Researcher: The target is an excisionase from Eubacteriales: MSSKVEKLDVPIWQRYTMTIDEAAAYFHIGRARLRALVSEDPYAPYILMVGNRVQIKRKLFEEYLDSANAV

The starting design is this antibody Fv: VH: QVQLVQSGAEVKKPGSSVKVSCKASGGSITNYEISWVRQAPGQGLEYLGWIYPASGTTKYNEKFKGRVTITADKSTSTAYMELSSLRSEDTAVYYCAREEDSVYDESILDYWGQGTMVTVSS VL: DVVMTQSPLSLPVTLGQPASISCRSSQSLLESDGISDLYWFQQRPGQSPRRLIYKASNLDSGVPDRFSGSGSGTDFTLKISRVEAEDVGVYYCMQDYSLLWTFGQGTKLEIK

Backbone model:
Amino acid sequence: MSSKVEKLDVPIWQRYTMTIDEAAAYFHIGRARLRALVSEDPYAPYILMVGNRVQIKRKLFEEYLDSANAV
Amino acid sequence: QVQLVQSGAEVKKPGSSVKVSCKASGGSITNYEISWVRQAPGQGLEYLGWIYPASGTTKYNEKFKGRVTITADKSTSTAYMELSSLRSEDTAVYYCAREEDSVYDESILDYWGQGTMVTVSS
Amino acid sequence: DVVMTQSPLSLPVTLGQPASISCRSSQSLLESDGISDLYWFQQRPGQSPRRLIYKASNLDSGVPDRFSGSGSGTDFTLKISRVEAEDVGVYYCMQDYSLLWTFGQGTKLEIK
């Protein structure tokens, strides 16, 4: 078994950040569409870059969707 | 079922450009990420970039910055990759690829075109 | 860039014997959900690549169960329990950690 520190198990709806794959599942928005959104506006407030990995800030993306009529 | 059919082989001179087409039959490209990958003779796979046709958004491998342009025509379900300022090291088979389902996280590079050989020689 | 390194690059195998291919990434591909963003592709002679394994260990539809994937983080392995003639080709690992994917160099599997 891994010698790493044991990972805290936070339910997806309580996580602050999500991978693009997790966000696609949670928000019912295609993975390709999310990748395009991140590439179109990499400075959007719901985006967090962790090194080379793109993460979606769940709460901020919920707010973005609350005001959107189409994505 | 989706099939990706690419344009035929091309022979080009150094300094020219080439535009390879990738037409989807049995499906759409509009809401799918279309990728381009190349393979020089006897070498491995090298990723060029992708396009999301619904928005026209593209992302390119920095190695090819300024030389590669990926476009799409949604009405004909056809994606294009253009490579300019060709060099002999650009000799390769060029593939397009599409995901099967844009929602599920396991759906990556599911369908591949047959490949287009581009030969750059003086 | 996430660099993918495969070994061996050439793998001669006797029919019916097992084969094992290693892939190492320059940084961890492990996501917060415990899943690693690692994919395996097969390219038979004269053909386009075909996906075999997604998310390190999941067999794609229609892939024979003699293929299996394992590993996590930076170290991954593709195994074939009993090599058949149709398994000849080049095998590539690929990372889906960044917005631009990268492939390993490939491992050429041959029947000796």

How does it sit?

Modeller: Numbering runs sequentially along each chain; binder residues are marked heavy or light, and all others are the target's. Heavy Trp50 and Tyr52 lie against the target helix spanning Arg31 to Glu40, while heavy Glu33 forms a salt bridge with target Arg35. The light chain also contacts Arg35 and reaches Asn52 and Arg53, but places several aspartates near the target's acidic Asp21 and Glu22. All structures and binding effects here are computed and would need experimental confirmation.

Researcher: Take each step against the parent, the best design so far. In which direction does heavy S55Y push binding?

Modeller: Nowhere much; predicted binding stays put. The serine's hydrogen bond to target Glu40 gives way to tyrosine contacts with Arg33 and Val71, including a bond to the latter's backbone. The trade seems even, and the parent stays.

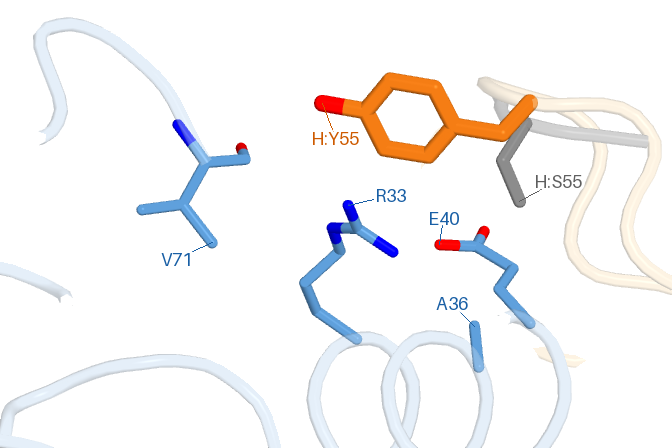
Heavy S55Y near target Arg33, Glu40 and Val71, with the old side chain gray, the new one orange and target residues blue. The close-ups each come from a single predicted structure, whose polar contacts are dashed; the discussion ignores those that don't recur across predictions.

Researcher: Does heavy E33Y/W50Y reduce binding?

Modeller: Yes, it is predicted to. The pair removes the charge that meets target Arg35 and the broad ring against Ala36 and Ser39. The variant cannot be placed reliably, so its new contacts are unknown.

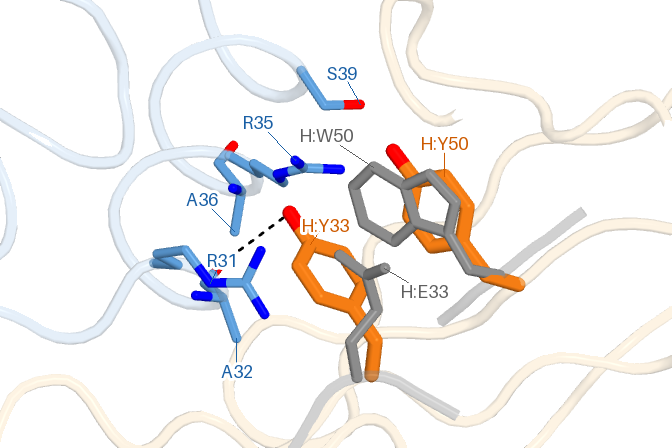
Heavy E33Y/W50Y with target Arg35, Ala36 and Ser39.

Researcher: How does light K55H/L99A compare with the parent in affinity?

Modeller: It falls short in the predictions. In the parent, the lysine pairs with target Asp21 and the leucine rests against Arg35 and Val54. Mostly neutral histidine and small alanine may do neither job well, but the pose is uncertain and neither mutation is isolated.

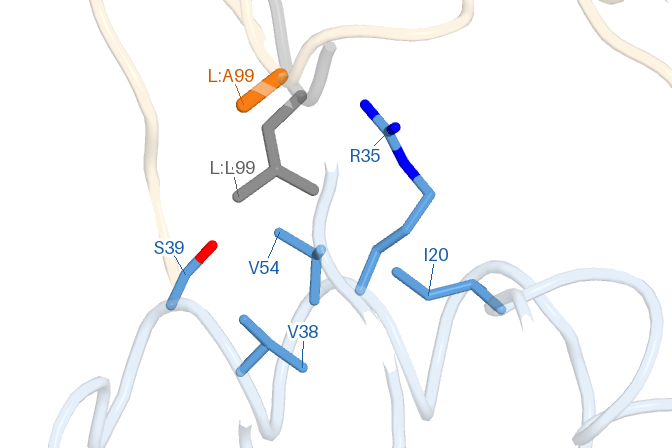
Light L99A, laid onto the parent's pose, near target Arg35 and Val54.

Researcher: Would you expect heavy D105P to destabilise the complex?

Modeller: No, I expect it to stabilise the complex, and this becomes the parent. The aspartate in CDR-H3 has no lasting contact, whereas proline sits against target Asp21. Removing a negative charge near that acid may help, as may stiffening the loop.

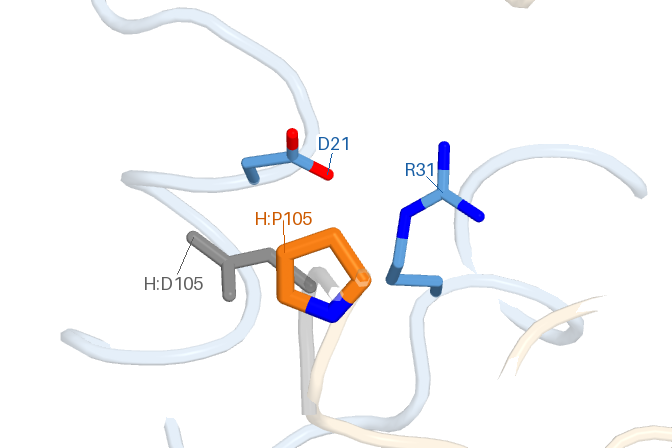
Heavy D105P beside target Asp21 and Arg31.

Researcher: I'm deciding whether to order heavy T57R. Does it bind better or worse than the parent?

Modeller: Worse; predicted binding drops. Arginine lies along target Ala36, Ser39 and Glu40 but forms no salt bridge. The hydrogen bonds to Glu40 from heavy Thr57 and Ser55 both disappear, suggesting that short hydroxyl side chains suit this part of CDR-H2.

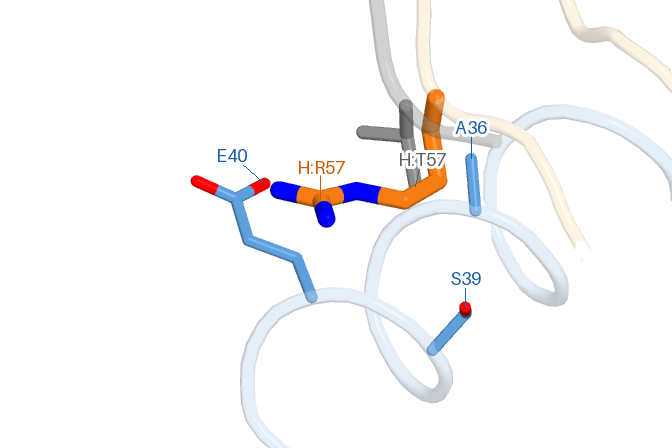
Heavy T57R with target Ala36, Ser39 and Glu40.

Researcher: Which way does heavy W50Y alone push binding?

Modeller: Downward, by prediction. This CDR-H2 tryptophan covers target Arg35, Ala36 and Ser39, while tyrosine offers just a hydrogen bond to Ser39. Some light-chain contacts with Asn52 and Arg53 also go. The larger ring probably supplies packing that a hydroxyl cannot replace.

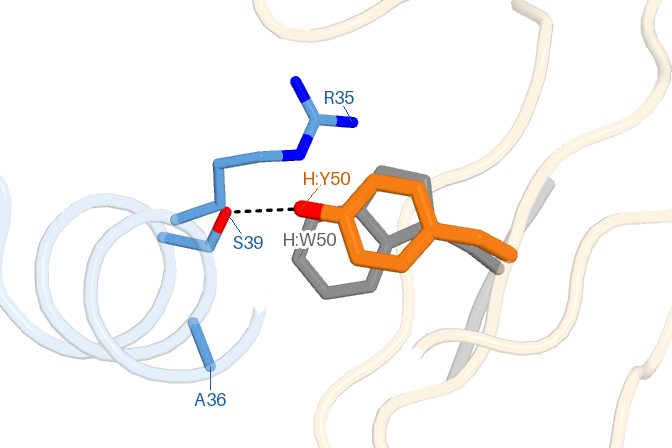
Heavy W50Y with target Arg35, Ala36 and Ser39.

Researcher: Does heavy T57S weaken binding?

Modeller: No, modelled binding holds. Serine keeps threonine's contact with target Ala36 and its hydrogen bond to Glu40, so the hydroxyl appears to matter more than the methyl group. With no clear gain, the parent keeps threonine.

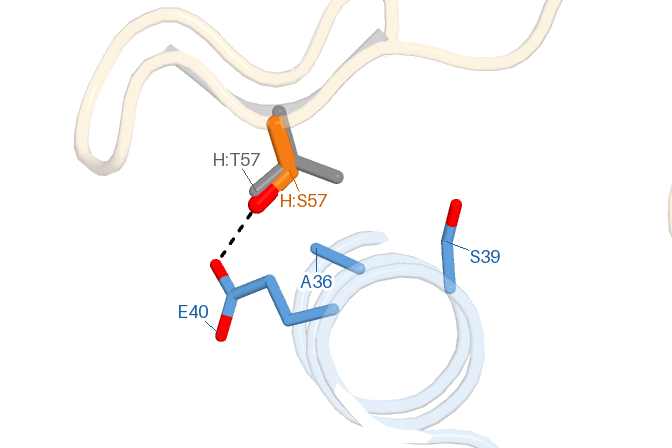
Heavy T57S near target Ala36 and Glu40.

Researcher: How does the affinity of light Y97A compare with the parent's?

Modeller: It is predicted to outperform the parent, and is carried forward. The CDR-L3 tyrosine leans on target Asn52 and hydrogen-bonds to Arg53; alanine hardly reaches either. However, Arg53 gains a salt bridge with light Asp37 and switches its backbone partner from light Leu30 to light Leu29. Removing the ring may let that arginine settle more favorably.

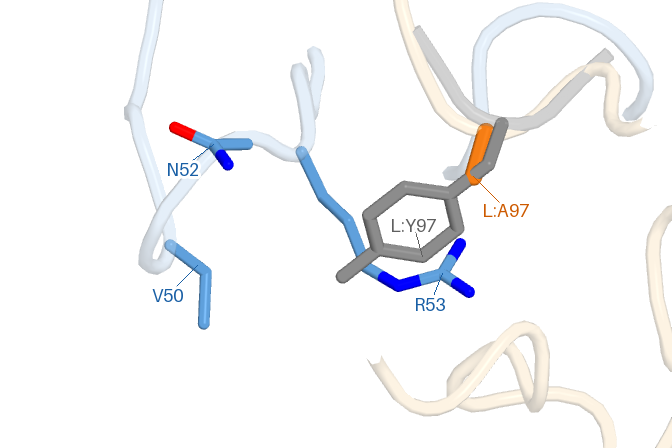
Light Y97A beside target Asn52 and Arg53.

Researcher: Would heavy E33I destabilise the complex?

Modeller: Yes, that is the prediction. The CDR-H1 glutamate pairs with target Arg35, whereas isoleucine only touches Ala32. The bridge from light Asp37 to target Arg53 goes too. A hydrophobic contact seems poor compensation for the lost charge pairing.

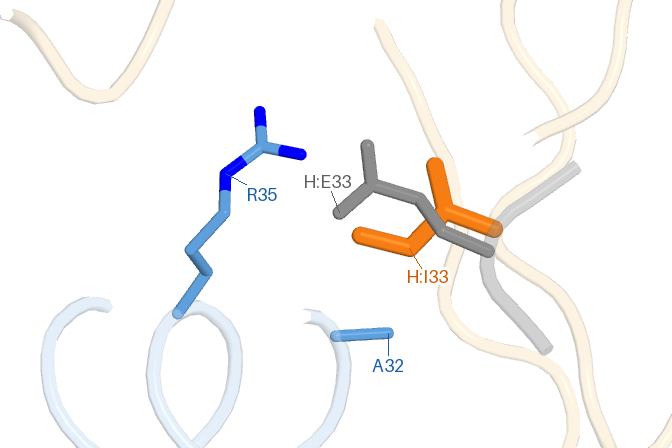
Heavy E33I with target Ala32 and Arg35.

Researcher: If I order heavy Y52S, should I expect better or worse binding?

Modeller: Far worse; predicted binding drops sharply. The CDR-H2 ring spans target Ala32, Arg33 and Ala36, while serine merely grazes Ala36. Those small alanines probably leave a flat surface that needs a large side chain to cover it, and new polar contacts elsewhere do not compensate.

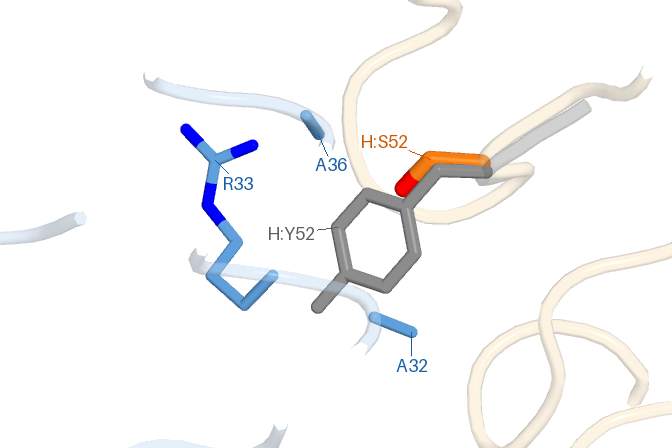
Heavy Y52S with target Ala32, Arg33 and Ala36.

Researcher: In which direction does heavy S107E move binding?

Modeller: Computed binding stays about level, and the parent stands. Neither residue at this CDR-H3 position engages the target steadily. Shifts elsewhere may cancel: heavy Glu99 gains a salt bridge with target Arg31, while heavy Pro105 leaves target Asp21.

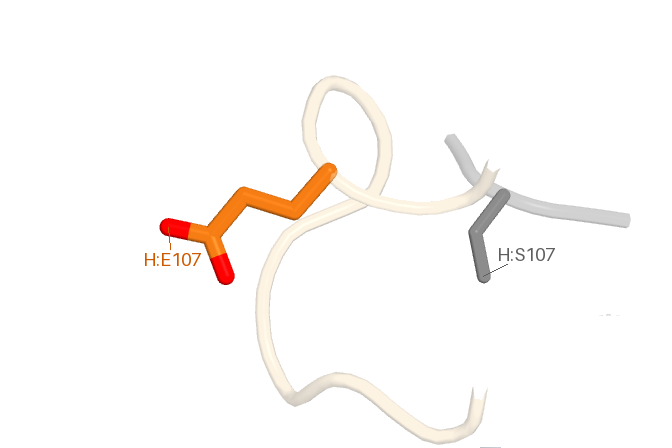
Heavy S107E, with the old binder laid onto the new pose and no target residue close enough to draw.

Researcher: Does light D33G/W101Y reduce binding?

Modeller: No, it greatly increases predicted binding, making this the parent. Glycine in CDR-L1 removes an acid near target Glu22. Tyrosine in CDR-L3 preserves tryptophan's packing against target Arg35 and adds a hydrogen bond to Arg31. That arginine also gains a salt bridge from heavy Glu99 and a bond to its backbone from heavy Asp101. Less repulsion and a better-held arginine are both plausible causes, so neither mutation takes sole credit.

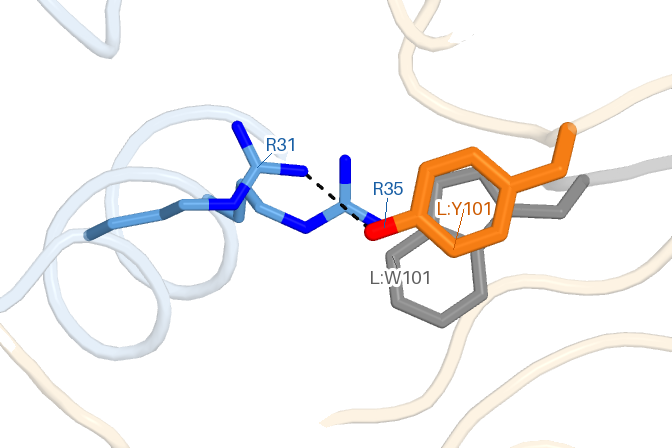
Light W101Y with target Arg31 and Arg35.

Researcher: How does heavy Y52D measure up to the parent in affinity?

Modeller: Its predicted affinity falls short. Aspartate makes a salt bridge with target Arg33 and still touches Ala36, but the ring's packing over Ala32 and Arg33 is gone, as is the bond from heavy Ser55 to target Glu40. As with serine here, lost coverage of the helix is the likely cost.

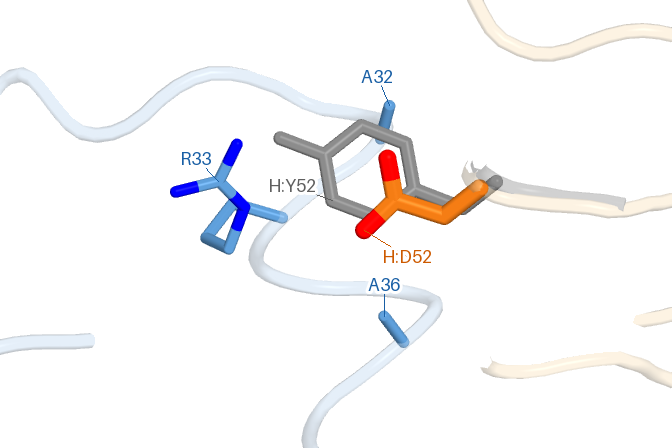
Heavy Y52D beside target Ala32, Arg33 and Ala36.

Researcher: Would you expect light D96Q to make the complex less stable?

Modeller: No, modelled stability is about the same, so it is not adopted. The CDR-L3 aspartate pairs with target Arg31 but sits near negatively charged Asp21. Glutamine hydrogen-bonds to Asp21 instead, apparently giving up an attraction and a repulsion together.

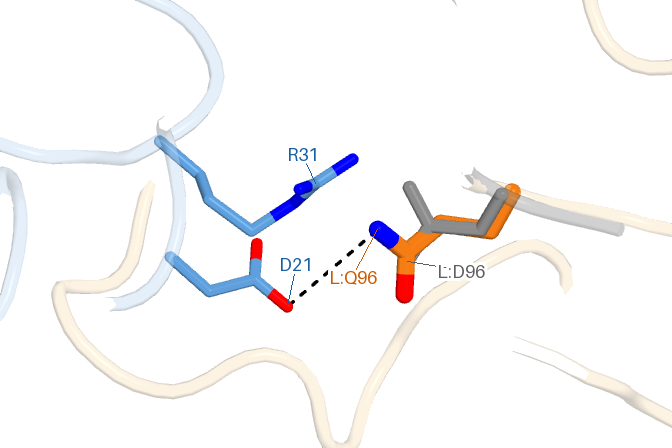
Light D96Q with target Asp21 and Arg31.

Researcher: I'm considering ordering light D37S. Does it bind better or worse?

Modeller: Neither; it is predicted to be about the same, and the parent stays. Serine in CDR-L1 removes a like charge near target Asp21, but forfeits the salt bridge to Arg53 and finds no stable contact itself. Those effects may balance.

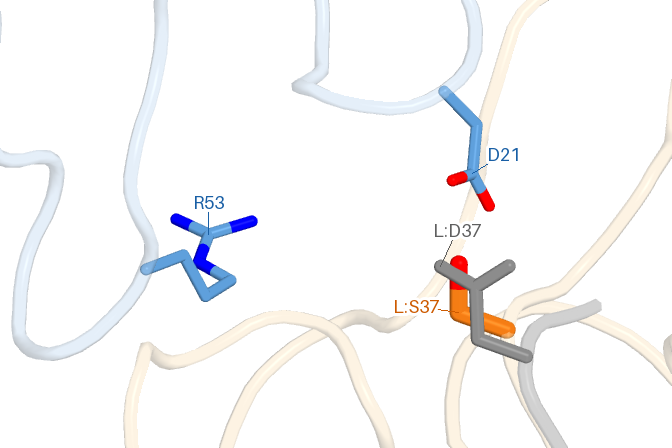
Light D37S with target Asp21 and Arg53.

Researcher: Which way does heavy E99I/D101N push binding?

Modeller: Downward, in the predictions. In CDR-H3, asparagine retains aspartate's hydrogen bonds to the target backbone from Arg31 to Arg33, while isoleucine loses glutamate's salt bridge and scarcely meets Arg31. That loss is a plausible cause, but an acid also suits the start of a helix, so either mutation could contribute.

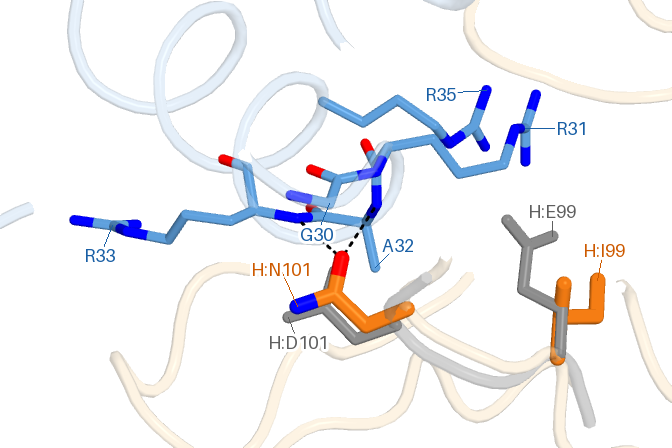
Heavy E99I/D101N near target Gly30, Arg31, Ala32 and Arg33.

Researcher: Which design ranks highest overall?

Modeller: The one carrying heavy D105P and light D33G/Y97A/W101Y. It is predicted to bind far better than the start, with a confidently modelled interface. Its sequence is: VH: QVQLVQSGAEVKKPGSSVKVSCKASGGSITNYEISWVRQAPGQGLEYLGWIYPASGTTKYNEKFKGRVTITADKSTSTAYMELSSLRSEDTAVYYCAREEDSVYPESILDYWGQGTMVTVSS VL: DVVMTQSPLSLPVTLGQPASISCRSSQSLLESGGISDLYWFQQRPGQSPRRLIYKASNLDSGVPDRFSGSGSGTDFTLKISRVEAEDVGVYYCMQDASLLYTFGQGTKLEIK

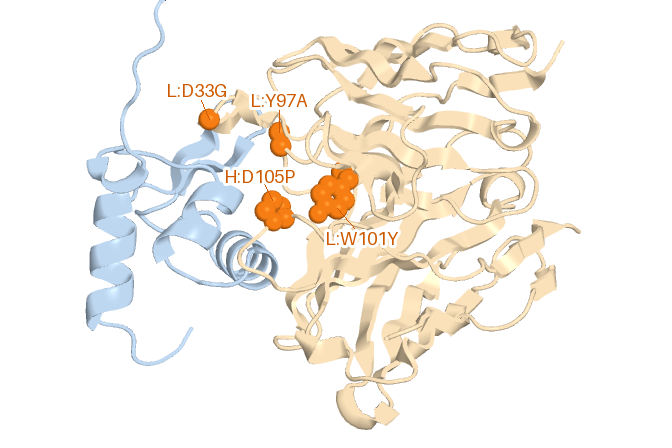
The final complex, with the target pale blue, the binder pale orange and side chains that differ from the start as orange spheres.

Researcher: What does this target want from a binder?

Modeller: The predictions favor large aromatics against its helix, at heavy Trp50 and especially heavy Tyr52, with a small hydroxyl at heavy position 57 for target Glu40. They favor acids facing the helix's arginines: heavy Glu33 for target Arg35, and probably heavy Glu99 and Asp101 around target Arg31. They also prefer proline at heavy 105, alanine at light 97, and light Gly33 together with light Tyr101.

Avoid shrinking the two heavy-chain rings, putting arginine at heavy 57, or changing light Lys55 and Leu99 together to histidine and alanine. Near target Asp21 and Glu22, unpaired acids look unfavorable, but replacing one that also pairs with an arginine, as light Asp37 and Asp96 do, brings no predicted gain.